A leucine on one of the target's strands, with a phenylalanine beside it, offers a binder a hydrophobic foothold among acidic side chains. The target is a probable glycine cleavage system H protein from Archaea, possibly just one domain of it.

Target sequence: MKNEDSYQLKVLKWTFRVPKGLLYNENDCWAKIEGHKARIGITDFLQSMATDILFIEFKDVGTEIEQLDEVASFESTKTVLDLISPTSGVIVEVNEKLVERPELVNQDPYGEGWFTVLELKDFENDRENLLDAQEYFEVLKRKVESEKEKLGKQRISK

The starting design is a 66-residue helical minibinder: NELDGLYRRMPTMTRKERKQVREALSAALNGESPEAMYAKLYEAGVPLSFEDYLRAVEYLKRRQAQ

All structures and outcomes here are predictions from a model, and none has been measured.

That leucine is the target's L54, and its neighbor is F55. The binder lays helix 1 across both, while helices 2 and 4 form salt bridges to the target's D52, E57 and E75. Each variant swaps binder residues in the reference, meaning the best design so far.

## Variant 1: L3→M

With L3→M in helix 1, predicted affinity rises. Both side chains only graze the target's L54, so local contacts do not explain the gain. Elsewhere, the binder's R63 now packs against the target's D52, and its D4 no longer sits near the like-charged E103. This variant becomes the reference.

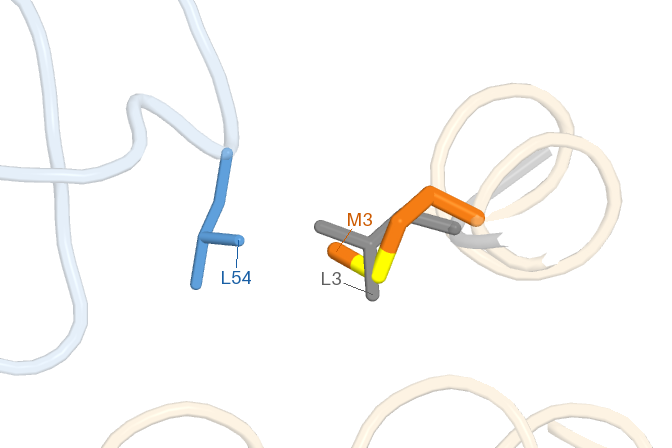
L3→M beside the target's L54, with the old side chain gray, the new one orange and target residues blue. The close-ups each come from a single predicted structure, whose polar contacts are dashed; the discussion ignores those that don't recur across predictions.

## Variant 2: Y7→W and R18→N

Predicted affinity falls sharply with Y7→W and R18→N, and the model cannot place the binder reliably. In the reference, Y7 in helix 1 rests on the target's L54, P102 and E103, while R18 in helix 2 lies on F55 and forms salt bridges with E57 and E75. Added bulk or lost charge could be responsible. Neither swap is kept.

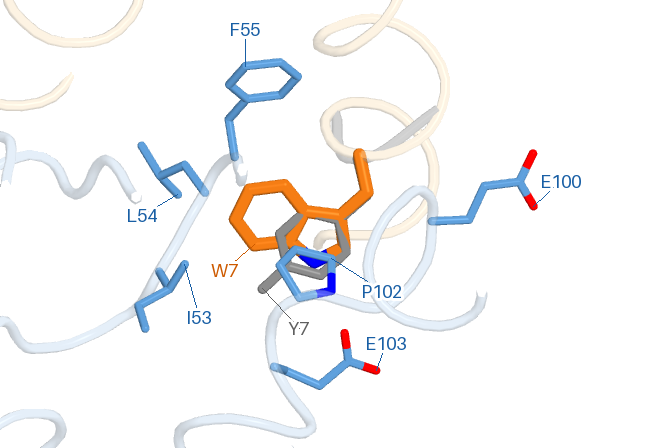
Y7→W overlaid on the earlier pose, with the target's I53, L54, F55, E100, P102 and E103.

## Variant 3: P11→Q

The helix 1 swap P11→Q makes predicted affinity rise. Glutamine retains proline's packing on the target's F55 and V99 and adds a hydrogen bond to the V99 backbone, which proline cannot donate. The binder's N1 and Y7 also gain hydrogen bonds to the target's E103. These polar contacts may account for the gain, and Q11 joins the reference.

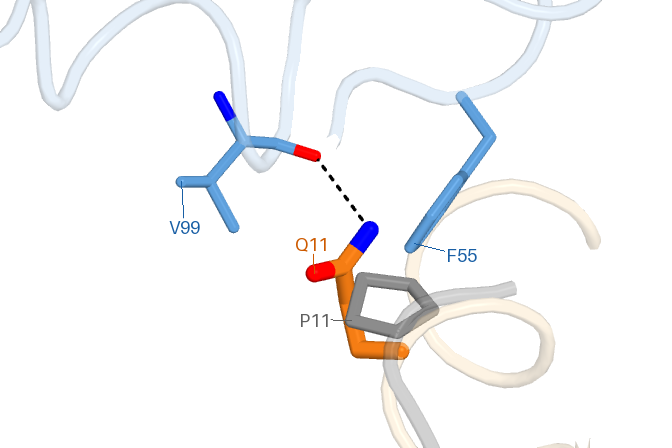
P11→Q with the target's F55 and V99.

## Variant 4: S26→A

After S26→A in helix 2, predicted affinity holds about steady. Serine and alanine each just brush the target's T77, suggesting that the hydroxyl contributes little. The reference keeps S26.

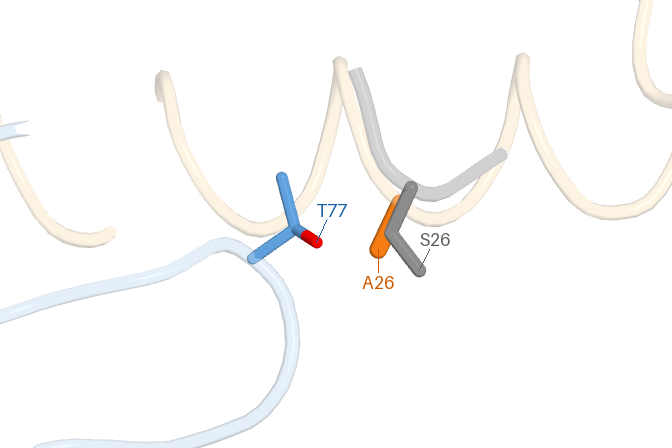
S26→A near the target's T77.

## Variant 5: L25→R

L25→R, also in helix 2, brings a steep fall in predicted affinity and leaves no dependable pose. The leucine packs against the target's T77, where a long, charged side chain probably fits poorly. L25 stays.

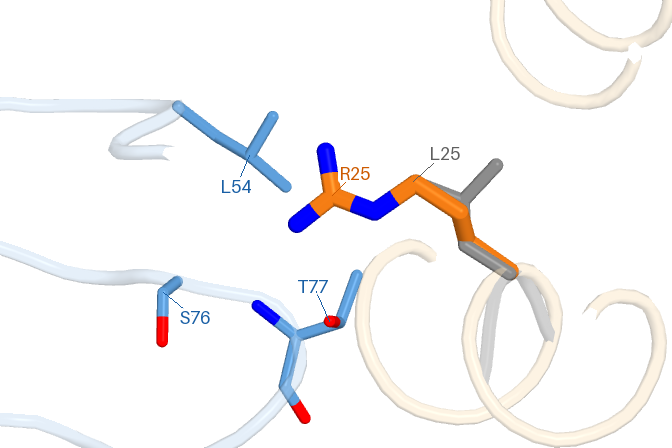
L25→R overlaid on the earlier pose, with the target's L54, S76 and T77.

## Variant 6: R18→E

With R18→E, predicted affinity falls heavily, and the binder's placement becomes uncertain. Arginine lies against the target's F55 and pairs with E75. Glutamate presumably turns that attraction into repulsion, so R18 is retained.

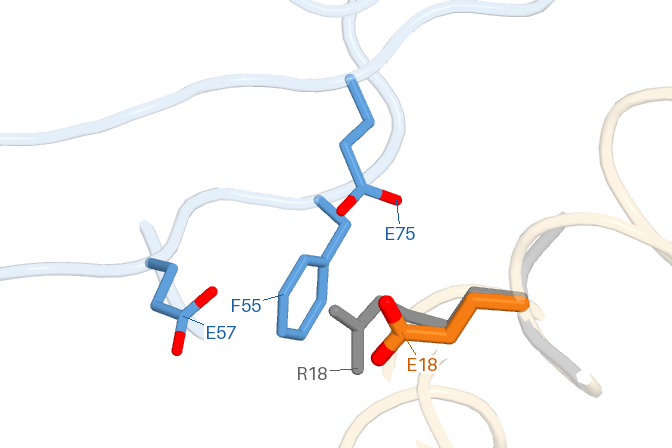
R18→E overlaid on the earlier pose, with the target's F55, E57 and E75.

## Variant 7: Y59→A

Y59→A in helix 4 leaves predicted affinity essentially unchanged. Neither residue makes a lasting contact with the target. The binder's L25 and R63 lose their packing on the target's T77 and D52, respectively, without apparent cost. The reference stands.

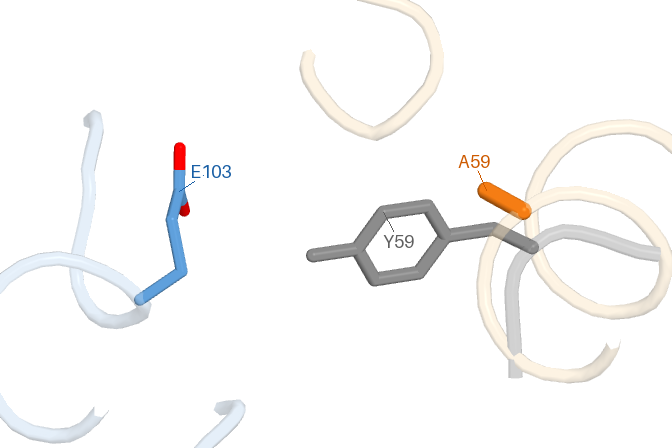
Y59→A shown with the target's E103.

## Variant 8: L6→F and R22→L

When L6→F and R22→L are made together, predicted affinity rises. In helix 1, F6 packs on the target's L54, which leucine hardly reached. In helix 2, L22 gives up arginine's salt bridge to E75 and settles against L54, S76 and T77. The binder's L60 also comes to rest on L54.

A fuller hydrophobic cover over L54 seems to outweigh the lost salt bridge and the loss of the two hydrogen bonds to E103. Neither swap can be credited alone, and both enter the reference.

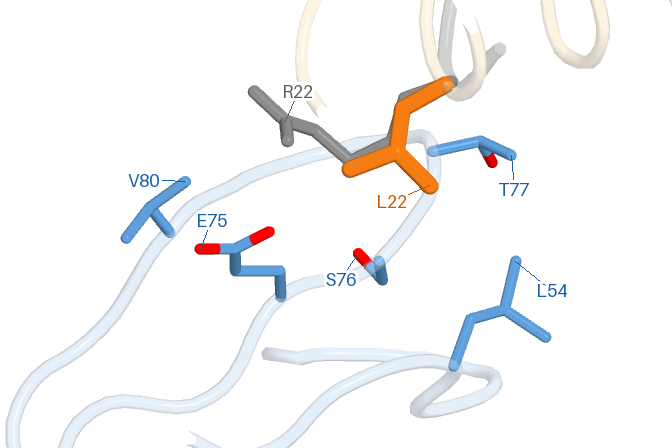
R22→L with the target's L54, E75, S76, T77 and V80.

## Variant 9: R18→V and Y59→R

Combining R18→V with Y59→R makes predicted affinity fall steeply, with no trustworthy pose. Valine cannot replace arginine's salt bridges to the target's E57 and E75, while Y59 only skims L54 and E103. Losing R18 is the likelier cause, though the swaps are not separated. Both are dropped.

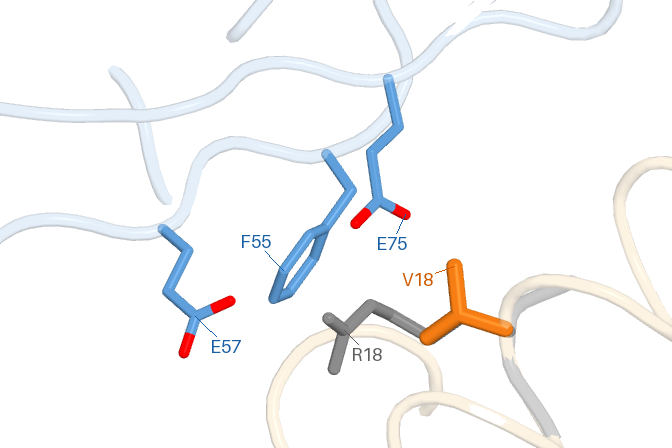
R18→V overlaid on the earlier pose, with the target's F55, E57 and E75.

## Variant 10: N1→W and L60→M

Predicted affinity falls with N1→W and L60→M. At the binder's N-terminus, a faint contact with the target's E103 disappears. In helix 4, methionine packs on the target's D52 and L54 just as leucine does. These contacts offer no clear explanation, and the reference is unchanged.

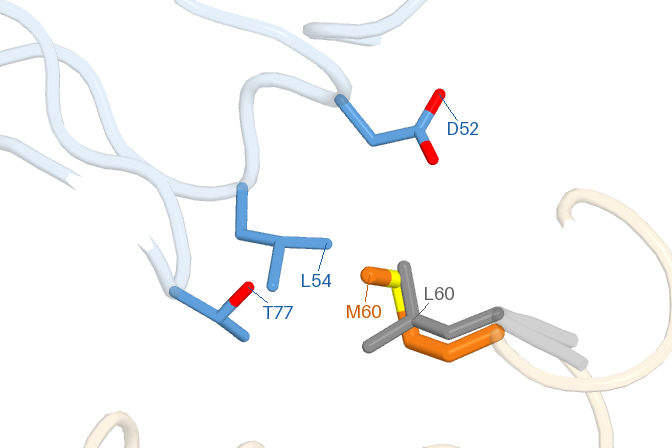
L60→M with the target's D52, L54 and T77.

## Variant 11: L22→Y

For L22→Y, predicted affinity stays roughly level. Tyrosine preserves the packing on the target's L54, S76 and T77, and also reaches E75 with a hydrogen bond. The position evidently has room for a ring, but the extra contacts bring no clear benefit. L22 remains.

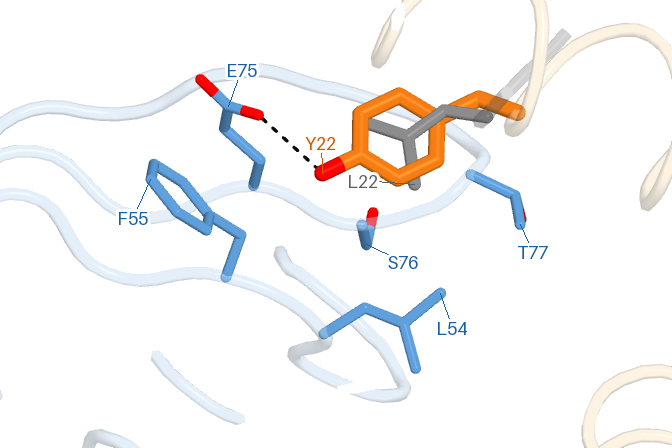
L22→Y with the target's L54, F55, E75, S76 and T77.

## Variant 12: L60→H

L60→H produces a large fall in predicted affinity. Histidine still packs on the target's D52 and L54 and even hydrogen-bonds to D52, while the binder's L22 loses touch with T77. A polar ring may be a poor cover for L54, despite the new bond. The swap is discarded.

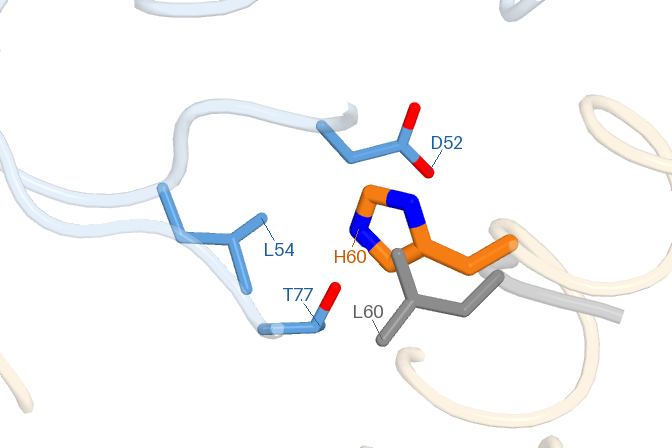
L60→H with the target's D52, L54 and T77.

## Variant 13: Q64→E

Predicted affinity scarcely moves with Q64→E, near the end of helix 4. Both residues pack on the target's R155, and the new negative charge forms no salt bridge with it. The reference keeps Q64.

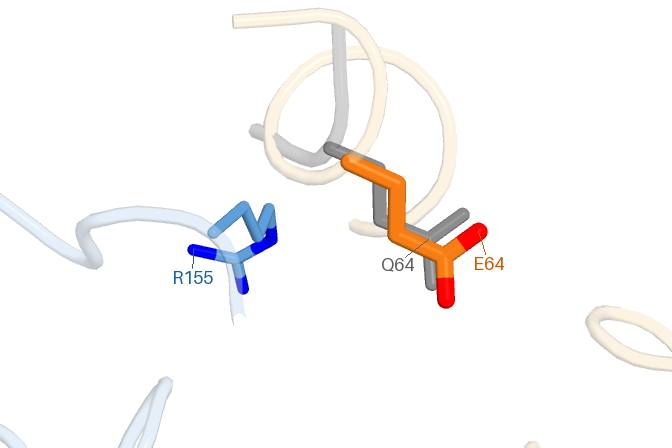
Q64→E beside the target's R155.

## Variant 14: R18→H and R63→Q

Together, R18→H and R63→Q cause predicted affinity to fall sharply. H18 still packs on the target's F55 and E75, but one hydrogen bond to E75 replaces the salt bridges to E57 and E75. In helix 4, Q63 likewise trades a salt bridge with D52 for a hydrogen bond, and loses arginine's contacts with the target's R155, S157 and K158. Hydrogen bonds appear to be weak substitutes for these charge pairs, though each swap's share is unknown. Both arginines stay.

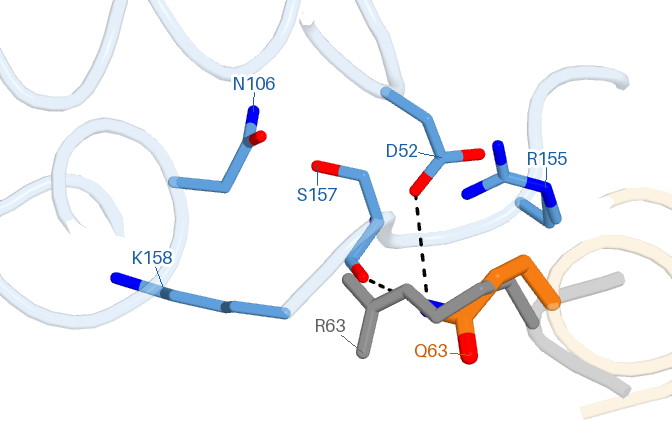
R63→Q with the target's D52, N106, R155, S157 and K158.

## Variant 15: L60→R

With L60→R, predicted affinity falls far, and the model finds no convincing pose. Arginine might seem a natural partner for the target's D52, but the leucine it replaces also covers L54. As with histidine, polarity there is probably costly. L60 is retained.

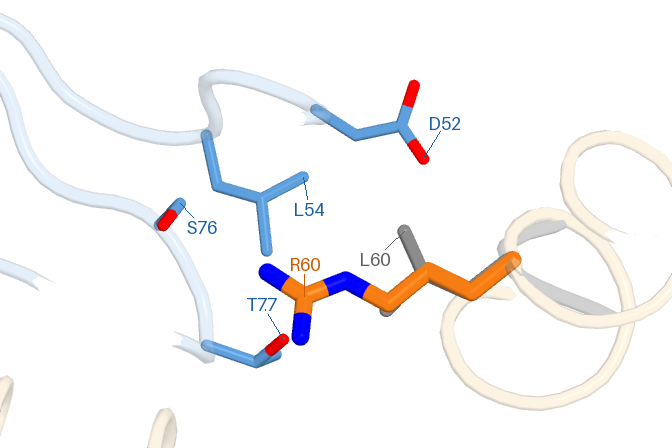
L60→R overlaid on the earlier pose, with the target's D52, L54, S76 and T77.

## Variant 16: R18→M and L60→M

A large fall in predicted affinity follows R18→M and L60→M. M18 keeps the packing on the target's F55 and E75 but loses both salt bridges, and M60 keeps leucine's contacts with D52 and L54. The binder's L22 and L25 slip off the target's T77. Packing alone seems insufficient at position 18, although M60 may contribute to the fall. Neither swap is carried forward.

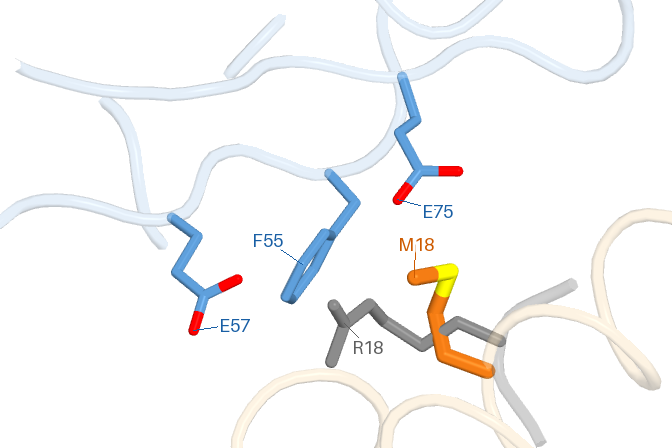
R18→M with the target's F55, E57 and E75.

## The final design

The best design is variant 8, carrying L3→M, L6→F, P11→Q and R22→L. Its predicted affinity is far above the start's, and its interface is modelled with confidence.

Final sequence: NEMDGFYRRMQTMTRKERKQVLEALSAALNGESPEAMYAKLYEAGVPLSFEDYLRAVEYLKRRQAQ

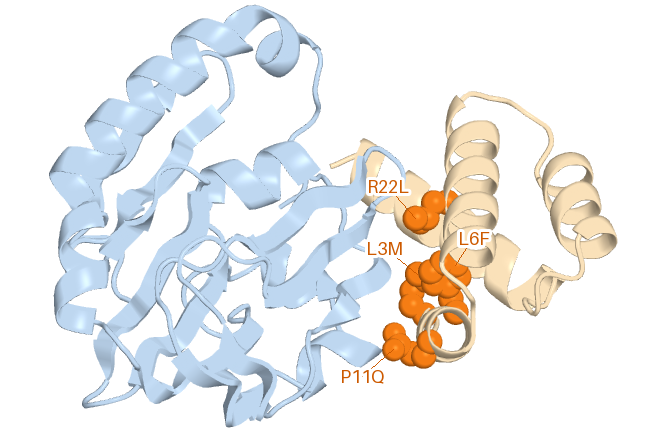
The final complex, with the target pale blue, the binder pale orange and side chains that differ from the start as orange spheres.

## What this target wants

The predictions favor a hydrophobic cover over the target's L54, supplied by the binder's F6, Y7, L22 and L60, with L25 on the neighboring T77. Position 22 accepts leucine or tyrosine. At position 60 leucine fares best, as even methionine appears only in variants that lose ground.

The binder's M10 and Q11 pack on the target's F55. Glutamine is preferred to proline at position 11, although its hydrogen bond to V99 is not seen in the final model. Methionine is preferred at position 3, for unclear reasons.

Around this core, the predictions favor arginines facing the target's acids. The binder's R18 lies on F55 and bridges E57 and E75, and every variant lacking it does far worse, though only the glutamate swap is tested alone. R63, which pairs with D52, looks worth keeping on less direct evidence, and R15 adds a salt bridge to E57. The changes to avoid are removing the positive charge at position 18, placing arginine at 25 or 60, and placing histidine at 60.